# Mutating a nanobody against a staphylococcal DUF961 protein

The starting design was a nanobody (VHH) modelled against the strands and a neighboring helix of a DUF961 family protein from Staphylococcus. All structures and outcomes here were predicted by computation, and none came from an experiment.

Target sequence: MDLVVDFEKTFGEINFLGKEEKEVTKPTSDGGYTKTGEKFYKYTLASEVTGKDIVVKCDKEHEFKRFEPVKLVNGTVKPYVQNSGNFSMVNFSINAEDITSAGASSVDSVPNSKSQSK

Starting nanobody: QVQLQESGGGLVQPGGSLRLSCAASGRTNRGYVRSWFRQAPGKEREFVAVAFYLLDFTFYADSVQGRFTVSRDDAKNTVYLQMNSLKPEDTAVYYCAISYFEGNVFKPAYWGQGTQVTVSA

Structure prediction before any mutation:
Amino acid sequence: MDLVVDFEKTFGEINFLGKEEKEVTKPTSDGGYTKTGEKFYKYTLASEVTGKDIVVKCDKEHEFKRFEPVKLVNGTVKPYVQNSGNFSMVNFSINAEDITSAGASSVDSVPNSKSQSK
Amino acid sequence: QVQLQESGGGLVQPGGSLRLSCAASGRTNRGYVRSWFRQAPGKEREFVAVAFYLLDFTFYADSVQGRFTVSRDDAKNTVYLQMNSLKPEDTAVYYCAISYFEGNVFKPAYWGQGTQVTVSA
Repeated sequence: MDLVVDFEKTFGEINFLGKEEKEVTKPTSDGGYTKTGEKFYKYTLASEVTGKDIVVKCDKEHEFKRFEPVKLVNGTVKPYVQNSGNFSMVNFSINAEDITSAGASSVDSVPNSKSQSK
Repeated sequence: QVQLQESGGGLVQPGGSLRLSCAASGRTNRGYVRSWFRQAPGKEREFVAVAFYLLDFTFYADSVQGRFTVSRDDAKNTVYLQMNSLKPEDTAVYYCAISYFEGNVFKPAYWGQGTQVTVSA
């Protein structure tokens, strides 16, 4: 079950860095995969709080400017344990119903940086 | 740098309970989250539990789901692991770690010294 969470509390302001278009696939009975023709997008977003990028999946395509502040609409998290070598880690699958601009005017004052460089 | 101090380990009978504590001192970024791991003799260190306090949910390994509960006391900068219905299989050194996001992965960055939990008749 996906958990609906308040991403601003965890990641702070998030800013657009890039997107990658992907095709939805479905498994076949022979262990392979087939493309459905449906699209989704992986958005790479910078997190103010962590200083690291996160990846969010969303079915809706948008064009944002680099470093444009954005918000997740109905963001959900599916955590799972991933074993990697000598120990396990927690991985997050993050989805959003939509991603919207937090406001083009907020770019004039970059709140996640000490400098107001533009 | 952050320092972590675990406590509360010990010897307990099957079906018993223990509460582990992890006190933190020093500076941390907001994105750092405390988590619990354990390592049984001859096995790899494995994830046990985490409370994502800013996301307001907890996550547990399948082997402890329903028996273990994480909680915290912000005033003491301390996270707890309440372990109920303990089994011999829970015997391990329990570690507190501070973890952070790298992409969509929670990675441990800092480890405590560990506290031994032994469950035997």

Numbering runs sequentially along each chain, without an antibody scheme, and residues belong to the nanobody unless marked as the target's.

CDR3 paired its backbone with the target's, hydrogen bonding through G103 to target D53, N104 to target F92 and F106 to target V90. Nearby, F101 rested against target F11, T50 and F92. CDR2 supplied a hydrophobic surface: F52 met target F92, L55 met target V5 and T10, F57 met target L3, V5 and P79, and F59 covered target P79, Y80, V81 and V90. Framework F47 also leaned on target V81 and V90.

## Variant 1: G31→L, F106→L

Together, G31→L and F106→L were computed to be favorable, and this variant became the parent. In CDR1, glycine had only grazed target V49 and T50, whereas leucine packed against that valine. In CDR3, L106 kept both the backbone hydrogen bond and the packing with target V90. The added nonpolar contact may have helped, but neither mutation was tried alone.

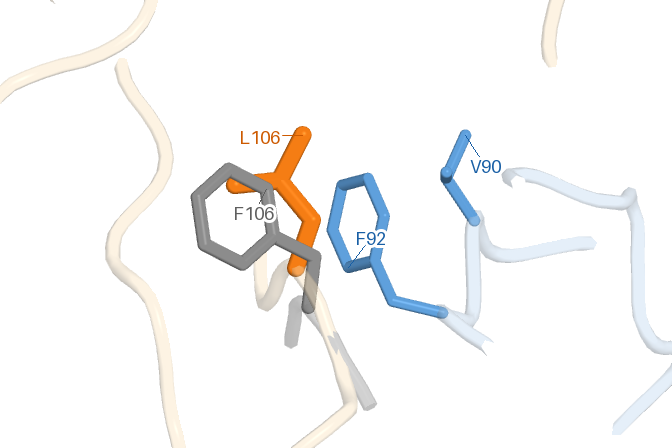
F106→L beside target V90 and F92, with the old side chain gray, the new one orange and target residues blue. The close-ups each come from a single predicted structure, whose polar contacts are dashed; the text follows the consensus of the predictions, so the two can differ.

## Variant 2: T28→L, V105→S

T28→L with V105→S came out about neutral in the prediction, so the parent stayed. CDR1 position 28 had no lasting contact in either form. In CDR3, serine's hydroxyl bonded to target N91 in place of valine's packing against target M89, plausibly an even trade. L106 also reached target F92, while P108 left target M89.

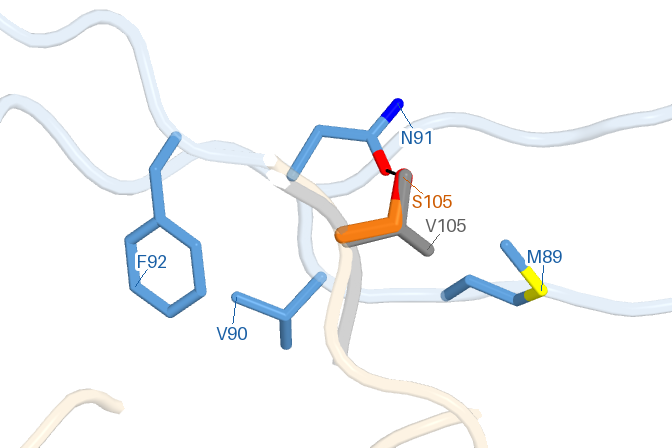
V105→S with target M89, V90, N91 and F92.

## Variant 3: F57→W, F101→L, L106→G

Combining F57→W, F101→L and L106→G was computed to be strongly unfavorable, and no reliable binding mode emerged. In the parent, F57 touched target L3, F101 touched target T10, F11 and F92, and L106 lay on target V90. Glycine would remove that last packing and loosen a hydrogen-bonded backbone, while tryptophan would need more room. The cause remained unresolved.

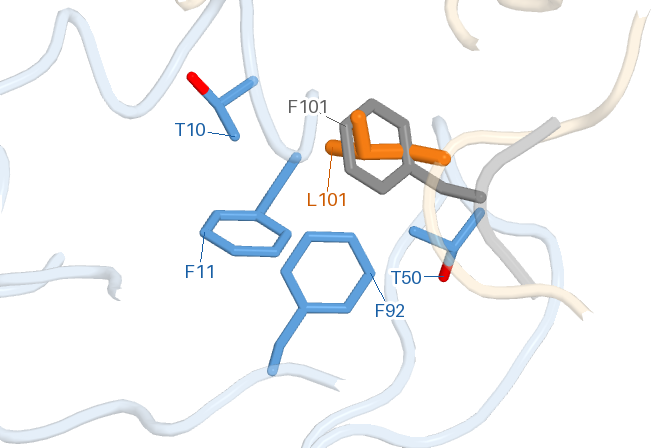
F101→L with target T10, F11, T50 and F92.

## Variant 4: L31→I, F59→I, E102→I, G103→E

The prediction for L31→I, F59→I, E102→I and G103→E was highly unfavorable. The nanobody could not be placed confidently, leaving only the parent's contacts as clues. L31 had met target V49, E102 target K52, and F59 the patch around target Y80. Isoleucine may have covered that patch less well than a ring, and glutamate may have crowded the spot where G103 skimmed the target's strand.

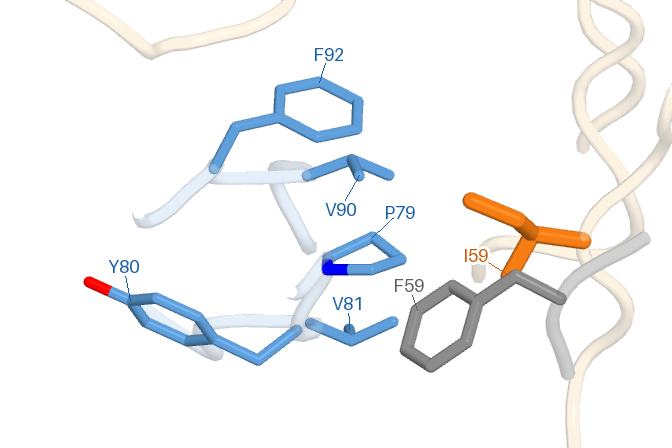
F59→I with target P79, Y80, V81 and V90.

## Variant 5: L54→P, F59→V

L54→P and F59→V, both in CDR2, were computed to be unfavorable by a wide margin, with no dependable pose. L54 had only brushed target K9 and T10, but proline restricts the backbone and could have reshaped the loop. Valine was probably too short to span target P79, Y80, V81 and V90 as F59 had.

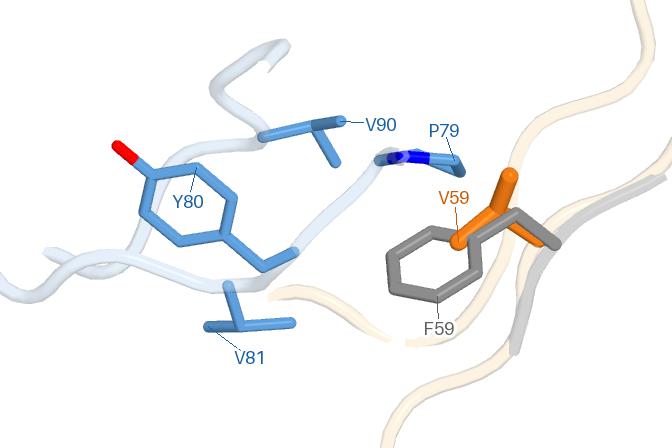
F59→V laid onto the parent's pose, with target P79, Y80, V81 and V90.

## Variant 6: F101→L, G103→F, L106→P

In CDR3, F101→L, G103→F and L106→P gave a strongly unfavorable prediction and an uncertain placement. Proline lacks an amide hydrogen and could have disrupted the backbone pairing with target V90. A ring at 103 also added bulk where glycine had passed close to target D53 and I54. Any effect of shrinking F101 could not be separated from these.

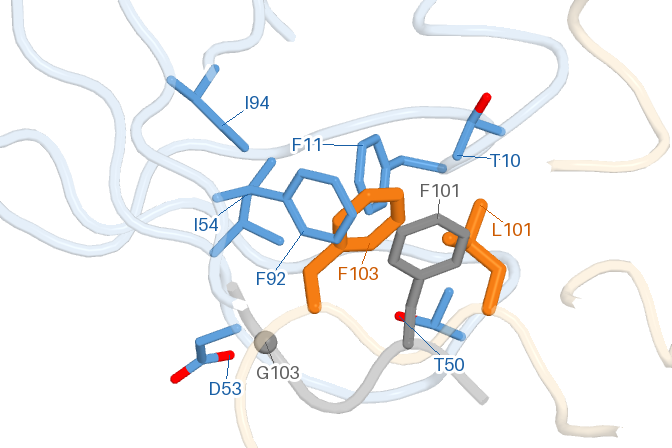
G103→F and F101→L laid onto the parent's pose, near target F11, D53, I54 and F92.

## Variant 7: F52→D, L55→Q, G103→W

F52→D, L55→Q and G103→W were computed to be very unfavorable, yielding no trustworthy complex. F52 had rested on target F92, and L55 on target V5 and T10. Polar replacements are costly to bury against such largely nonpolar surfaces, and tryptophan may not have fitted in glycine's place. Not all three need have been harmful.

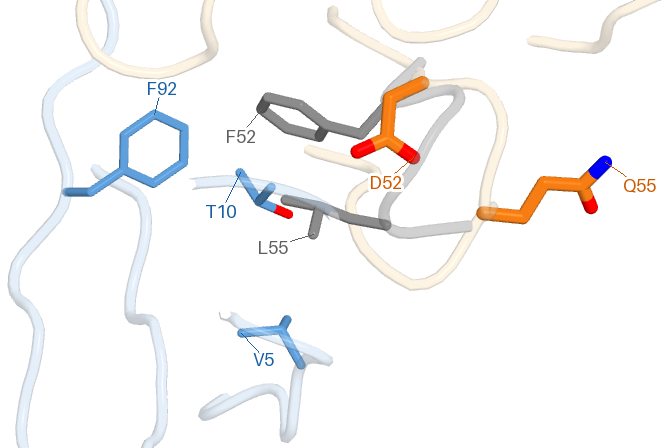
L55→Q and F52→D laid onto the parent's pose, with target V5, T10 and F92.

## Variant 8: F57→K, G103→F

With F57→K and G103→F, predicted binding was far less favorable, and the pose was unresolved. Lysine put a charge where a ring had contacted target L3. Position 103 again received a large side chain, which suggested limited room or a need for glycine's flexibility, although it had never changed alone.

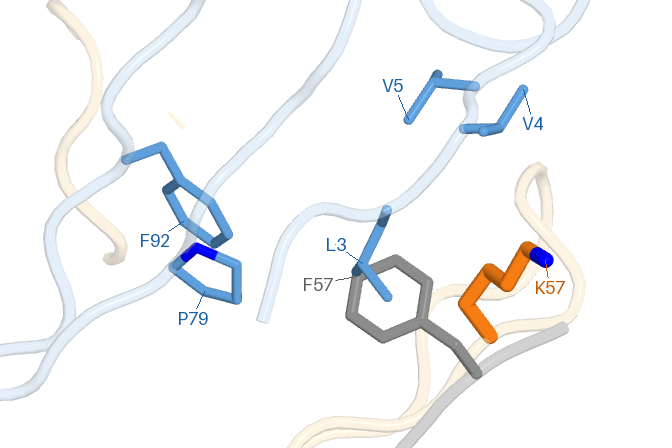
F57→K with target L3, V4, V5 and P79.

## Variant 9: F52→S, Y53→D, A109→V

F52→S, Y53→D and A109→V were computed to be roughly neutral and were not kept. Serine gave up the contact of F52 with target F92, while L106 gained one there, perhaps compensating. Positions 53 in CDR2 and 109 in CDR3 had no stable contact before or after. The ring at 52 thus appeared dispensable.

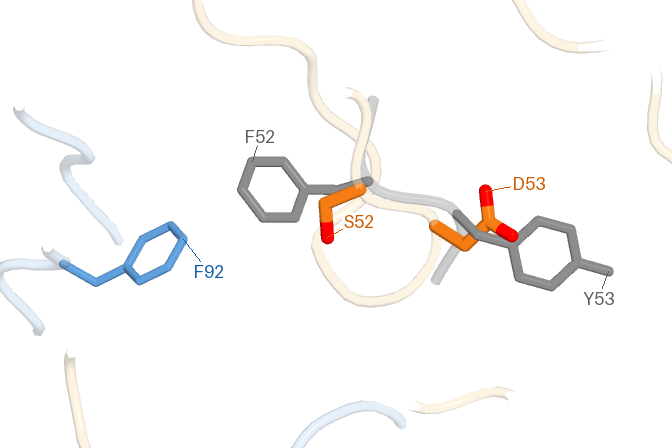
F52→S and Y53→D with target F92.

## Variant 10: L55→Q, F57→M, E102→I, N104→E

The set L55→Q, F57→M, E102→I and N104→E was computed to be sharply unfavorable, without a credible pose. The N104 side chain had hydrogen bonded to the backbone of target V55 and F92. Glutamate cannot donate hydrogen bonds as an amide does, which offered one explanation. Altered packing against target L3, V5, T10 or K52 offered others.

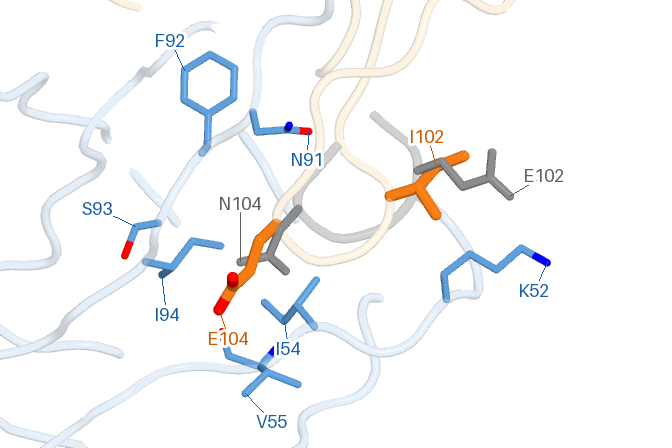
N104→E and E102→I with target K52, V55 and F92.

## Variant 11: L54→S, F59→V, N104→D, L106→A

A large unfavorable change was computed for L54→S, F59→V, N104→D and L106→A, and the interface could not be modelled reliably. Three hydrophobic side chains shrank, including those at 59 and 106 that had shared target V90. Aspartate retained asparagine's shape but would present a negative charge to the target's backbone, probably a poor match.

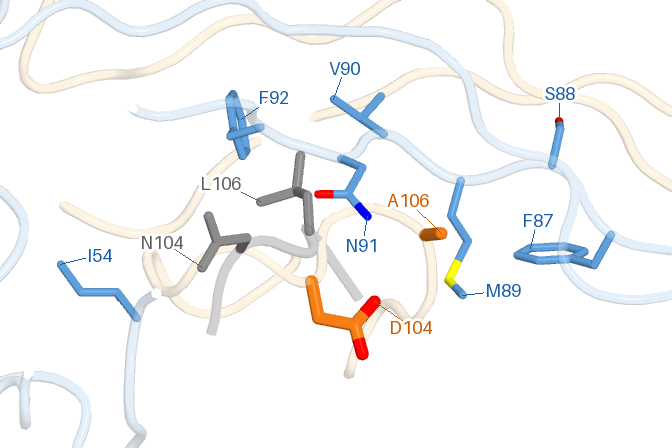
N104→D and L106→A laid onto the parent's pose, near target I54, V90 and F92.

## Variant 12: E102→D, N104→T

E102→D with N104→T was computed to be strongly unfavorable. T104 kept the backbone pairing with target F92 but lost the side-chain bonds to target V55 and F92, along with packing on that valine. The shorter D102 left target K52 and only grazed target D53, and F101 lost target T10. The missing amide bonds were a likely cause, though not an isolated one.

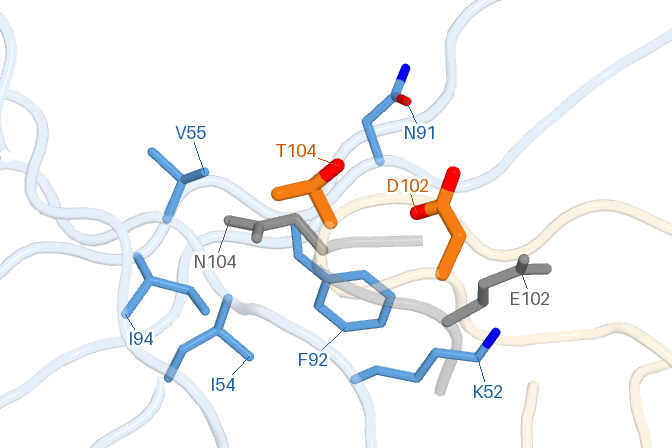
N104→T and E102→D with target K52, V55 and F92.

## Variant 13: N104→Q, K107→F

For N104→Q and K107→F, the computed outcome was unfavorable. Glutamine preserved the hydrogen bonds to target V55 and F92, but its packing moved from target V55 to I94. In CDR3, F107 settled on target M89, which lysine had scarcely reached, while F101 lost target F11. The longer amide may have held its bonds at the price of shifting the loop.

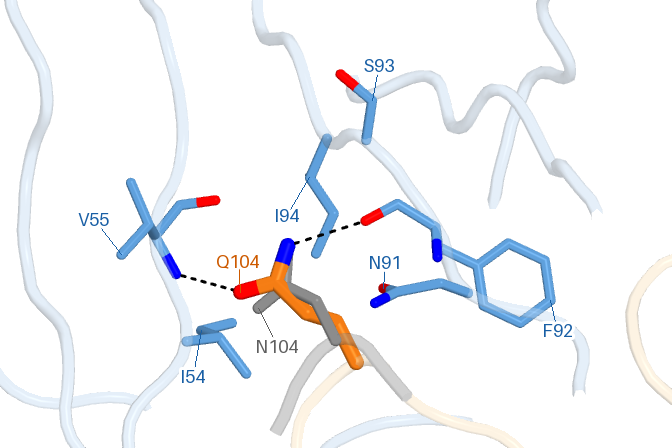
N104→Q with target V55, F92 and I94.

## Variant 14: F101→L, E102→S, V105→S

F101→L, E102→S and V105→S were computed to be favorable and were carried forward in a new parent. L101 retained target F11 and F92 and exchanged target T10 for T50, so this hydrophobic site did not require a ring. S102 kept only slight contact with target K52, and S105 traded target M89 for a hydrogen bond to target N91. Elsewhere, F47 gained packing on target S88, while F52 lost target F92.

V105→S had been part of a neutral pair earlier, so its bond could not simply take the credit. The result also suggested that the mutations accompanying F101→L had driven the losses in variants 3 and 6.

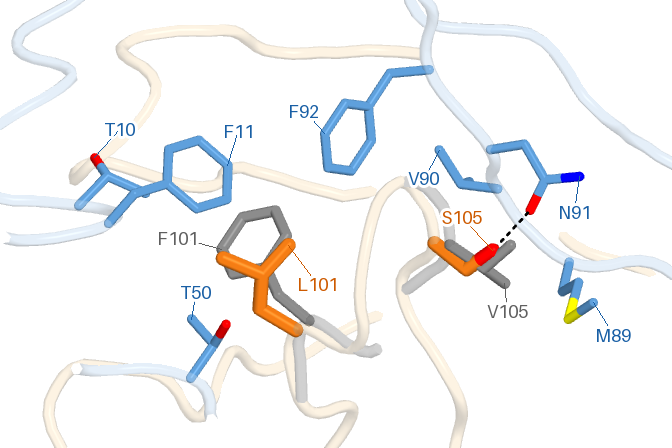
F101→L and V105→S with target F11, T50, M89, N91 and F92.

## Variant 15: R34→M, F52→S, Y100→R

R34→M, F52→S and Y100→R left predicted binding essentially unchanged, and the parent was retained. Neither CDR1 position 34 nor CDR2 position 52 held a steady contact before or after, and R100 in CDR3 merely approached target T50. This fitted a peripheral role for all three.

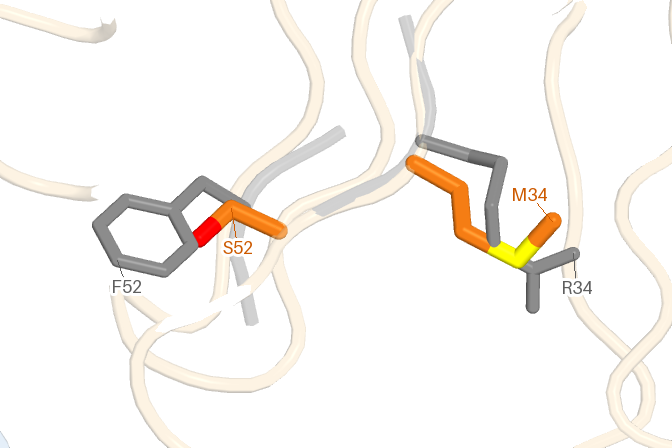
F52→S and R34→M, with no target residue near enough to draw.

## Variant 16: L31→S, L54→Y, S102→N

The combination of L31→S, L54→Y and S102→N was computed to be heavily unfavorable. S31 replaced leucine's packing on target V49 and T50 with a hydrogen bond to that valine's backbone. L54 had packed against target K9 and bonded through its backbone to target T10, whereas tyrosine only brushed the lysine. Position 102 stayed marginal, and framework packing on target N86 and S88 disappeared. The new bond apparently could not repay these losses.

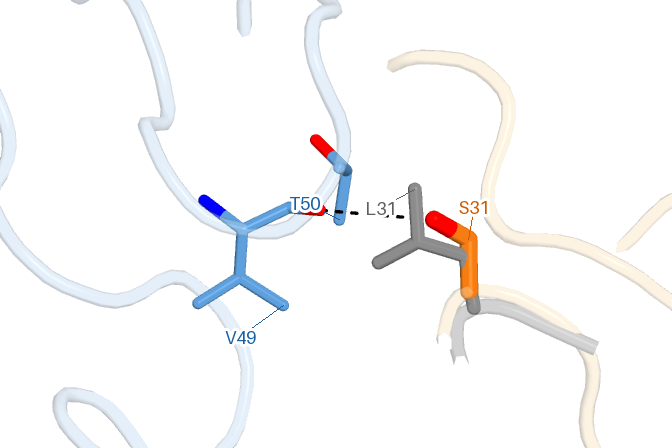
L31→S with target V49 and T50, the parent laid onto the variant's pose.

## Variant 17: N29→S, D56→G, S99→L, K107→I

N29→S, D56→G, S99→L and K107→I gave a favorable prediction, making this variant the parent. Their own contacts explained little: positions 29 and 99 still had none that persisted, G56 grazed target L3 and V5, and I107 grazed target M89.

Nearby, however, L54 gained a backbone pairing with target D6, and L55 reached target F7, while F47 lost target S88 and F59 lost target V90. A flexible, uncharged glycine may have let CDR2 settle toward the target's helix, although its contribution was not isolated.

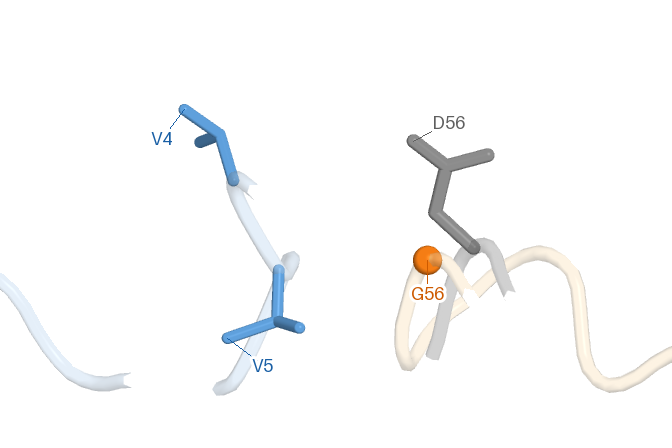
D56→G with target V4 and V5.

## Variant 18: L101→V, S102→N

L101→V with S102→N was computed to be about neutral and was not adopted. Leucine had packed against target F11 and F92, whereas valine only skimmed target F11 and T50, and N104 also lost its packing on target F92. New packing of N102 on target K52, R30 on target K9 and P108 on target F87 may have balanced this.

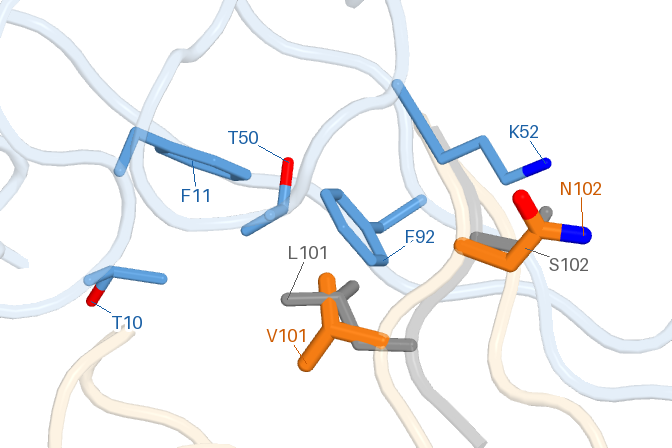
L101→V and S102→N with target F11, T50, K52 and F92.

## The resulting design

Variant 17 was the best overall, with a confidently modelled interface and predicted binding far more favorable than at the start. It carried G31→L and F106→L from variant 1, F101→L, E102→S and V105→S from variant 14, and its own N29→S, D56→G, S99→L and K107→I.

Final nanobody: QVQLQESGGGLVQPGGSLRLSCAASGRTSRLYVRSWFRQAPGKEREFVAVAFYLLGFTFYADSVQGRFTVSRDDAKNTVYLQMNSLKPEDTAVYYCAILYLSGNSLIPAYWGQGTQVTVSA

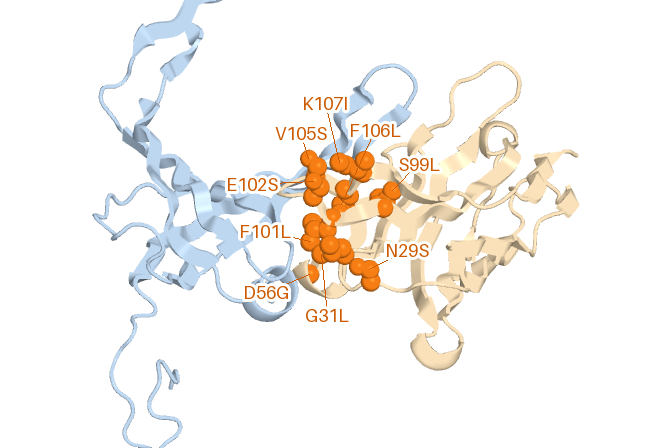
The whole final complex, with the target pale blue, the nanobody pale orange and side chains that differ from the start as orange spheres.

## What this target wants from a binder

The predictions favored a CDR3 that paired its backbone with target V90 and F92. Asparagine suited position 104, where its amide reached the backbone of target V55 and F92, and every variant replacing it fared worse. Leucine served at 101 and 106, and serine at 105 could bond to target N91.

Around that core, the predictions favored hydrophobic cover: L31 by target V49 and T50, L54 and L55 on the target's helix, and phenylalanines at 47, 57 and 59 along the strand from target V77 to V81. Positions 28, 34, 52, 53, 100 and 109 tolerated the changes tried.

The predictions disfavored variants with larger residues at 103, smaller branched ones at 59, glycine, alanine or proline at 106, or more polar replacements for L31, L54, L55 or F57. Because mutations always came in groups, these are patterns to avoid, with the cost of each single change still uncertain.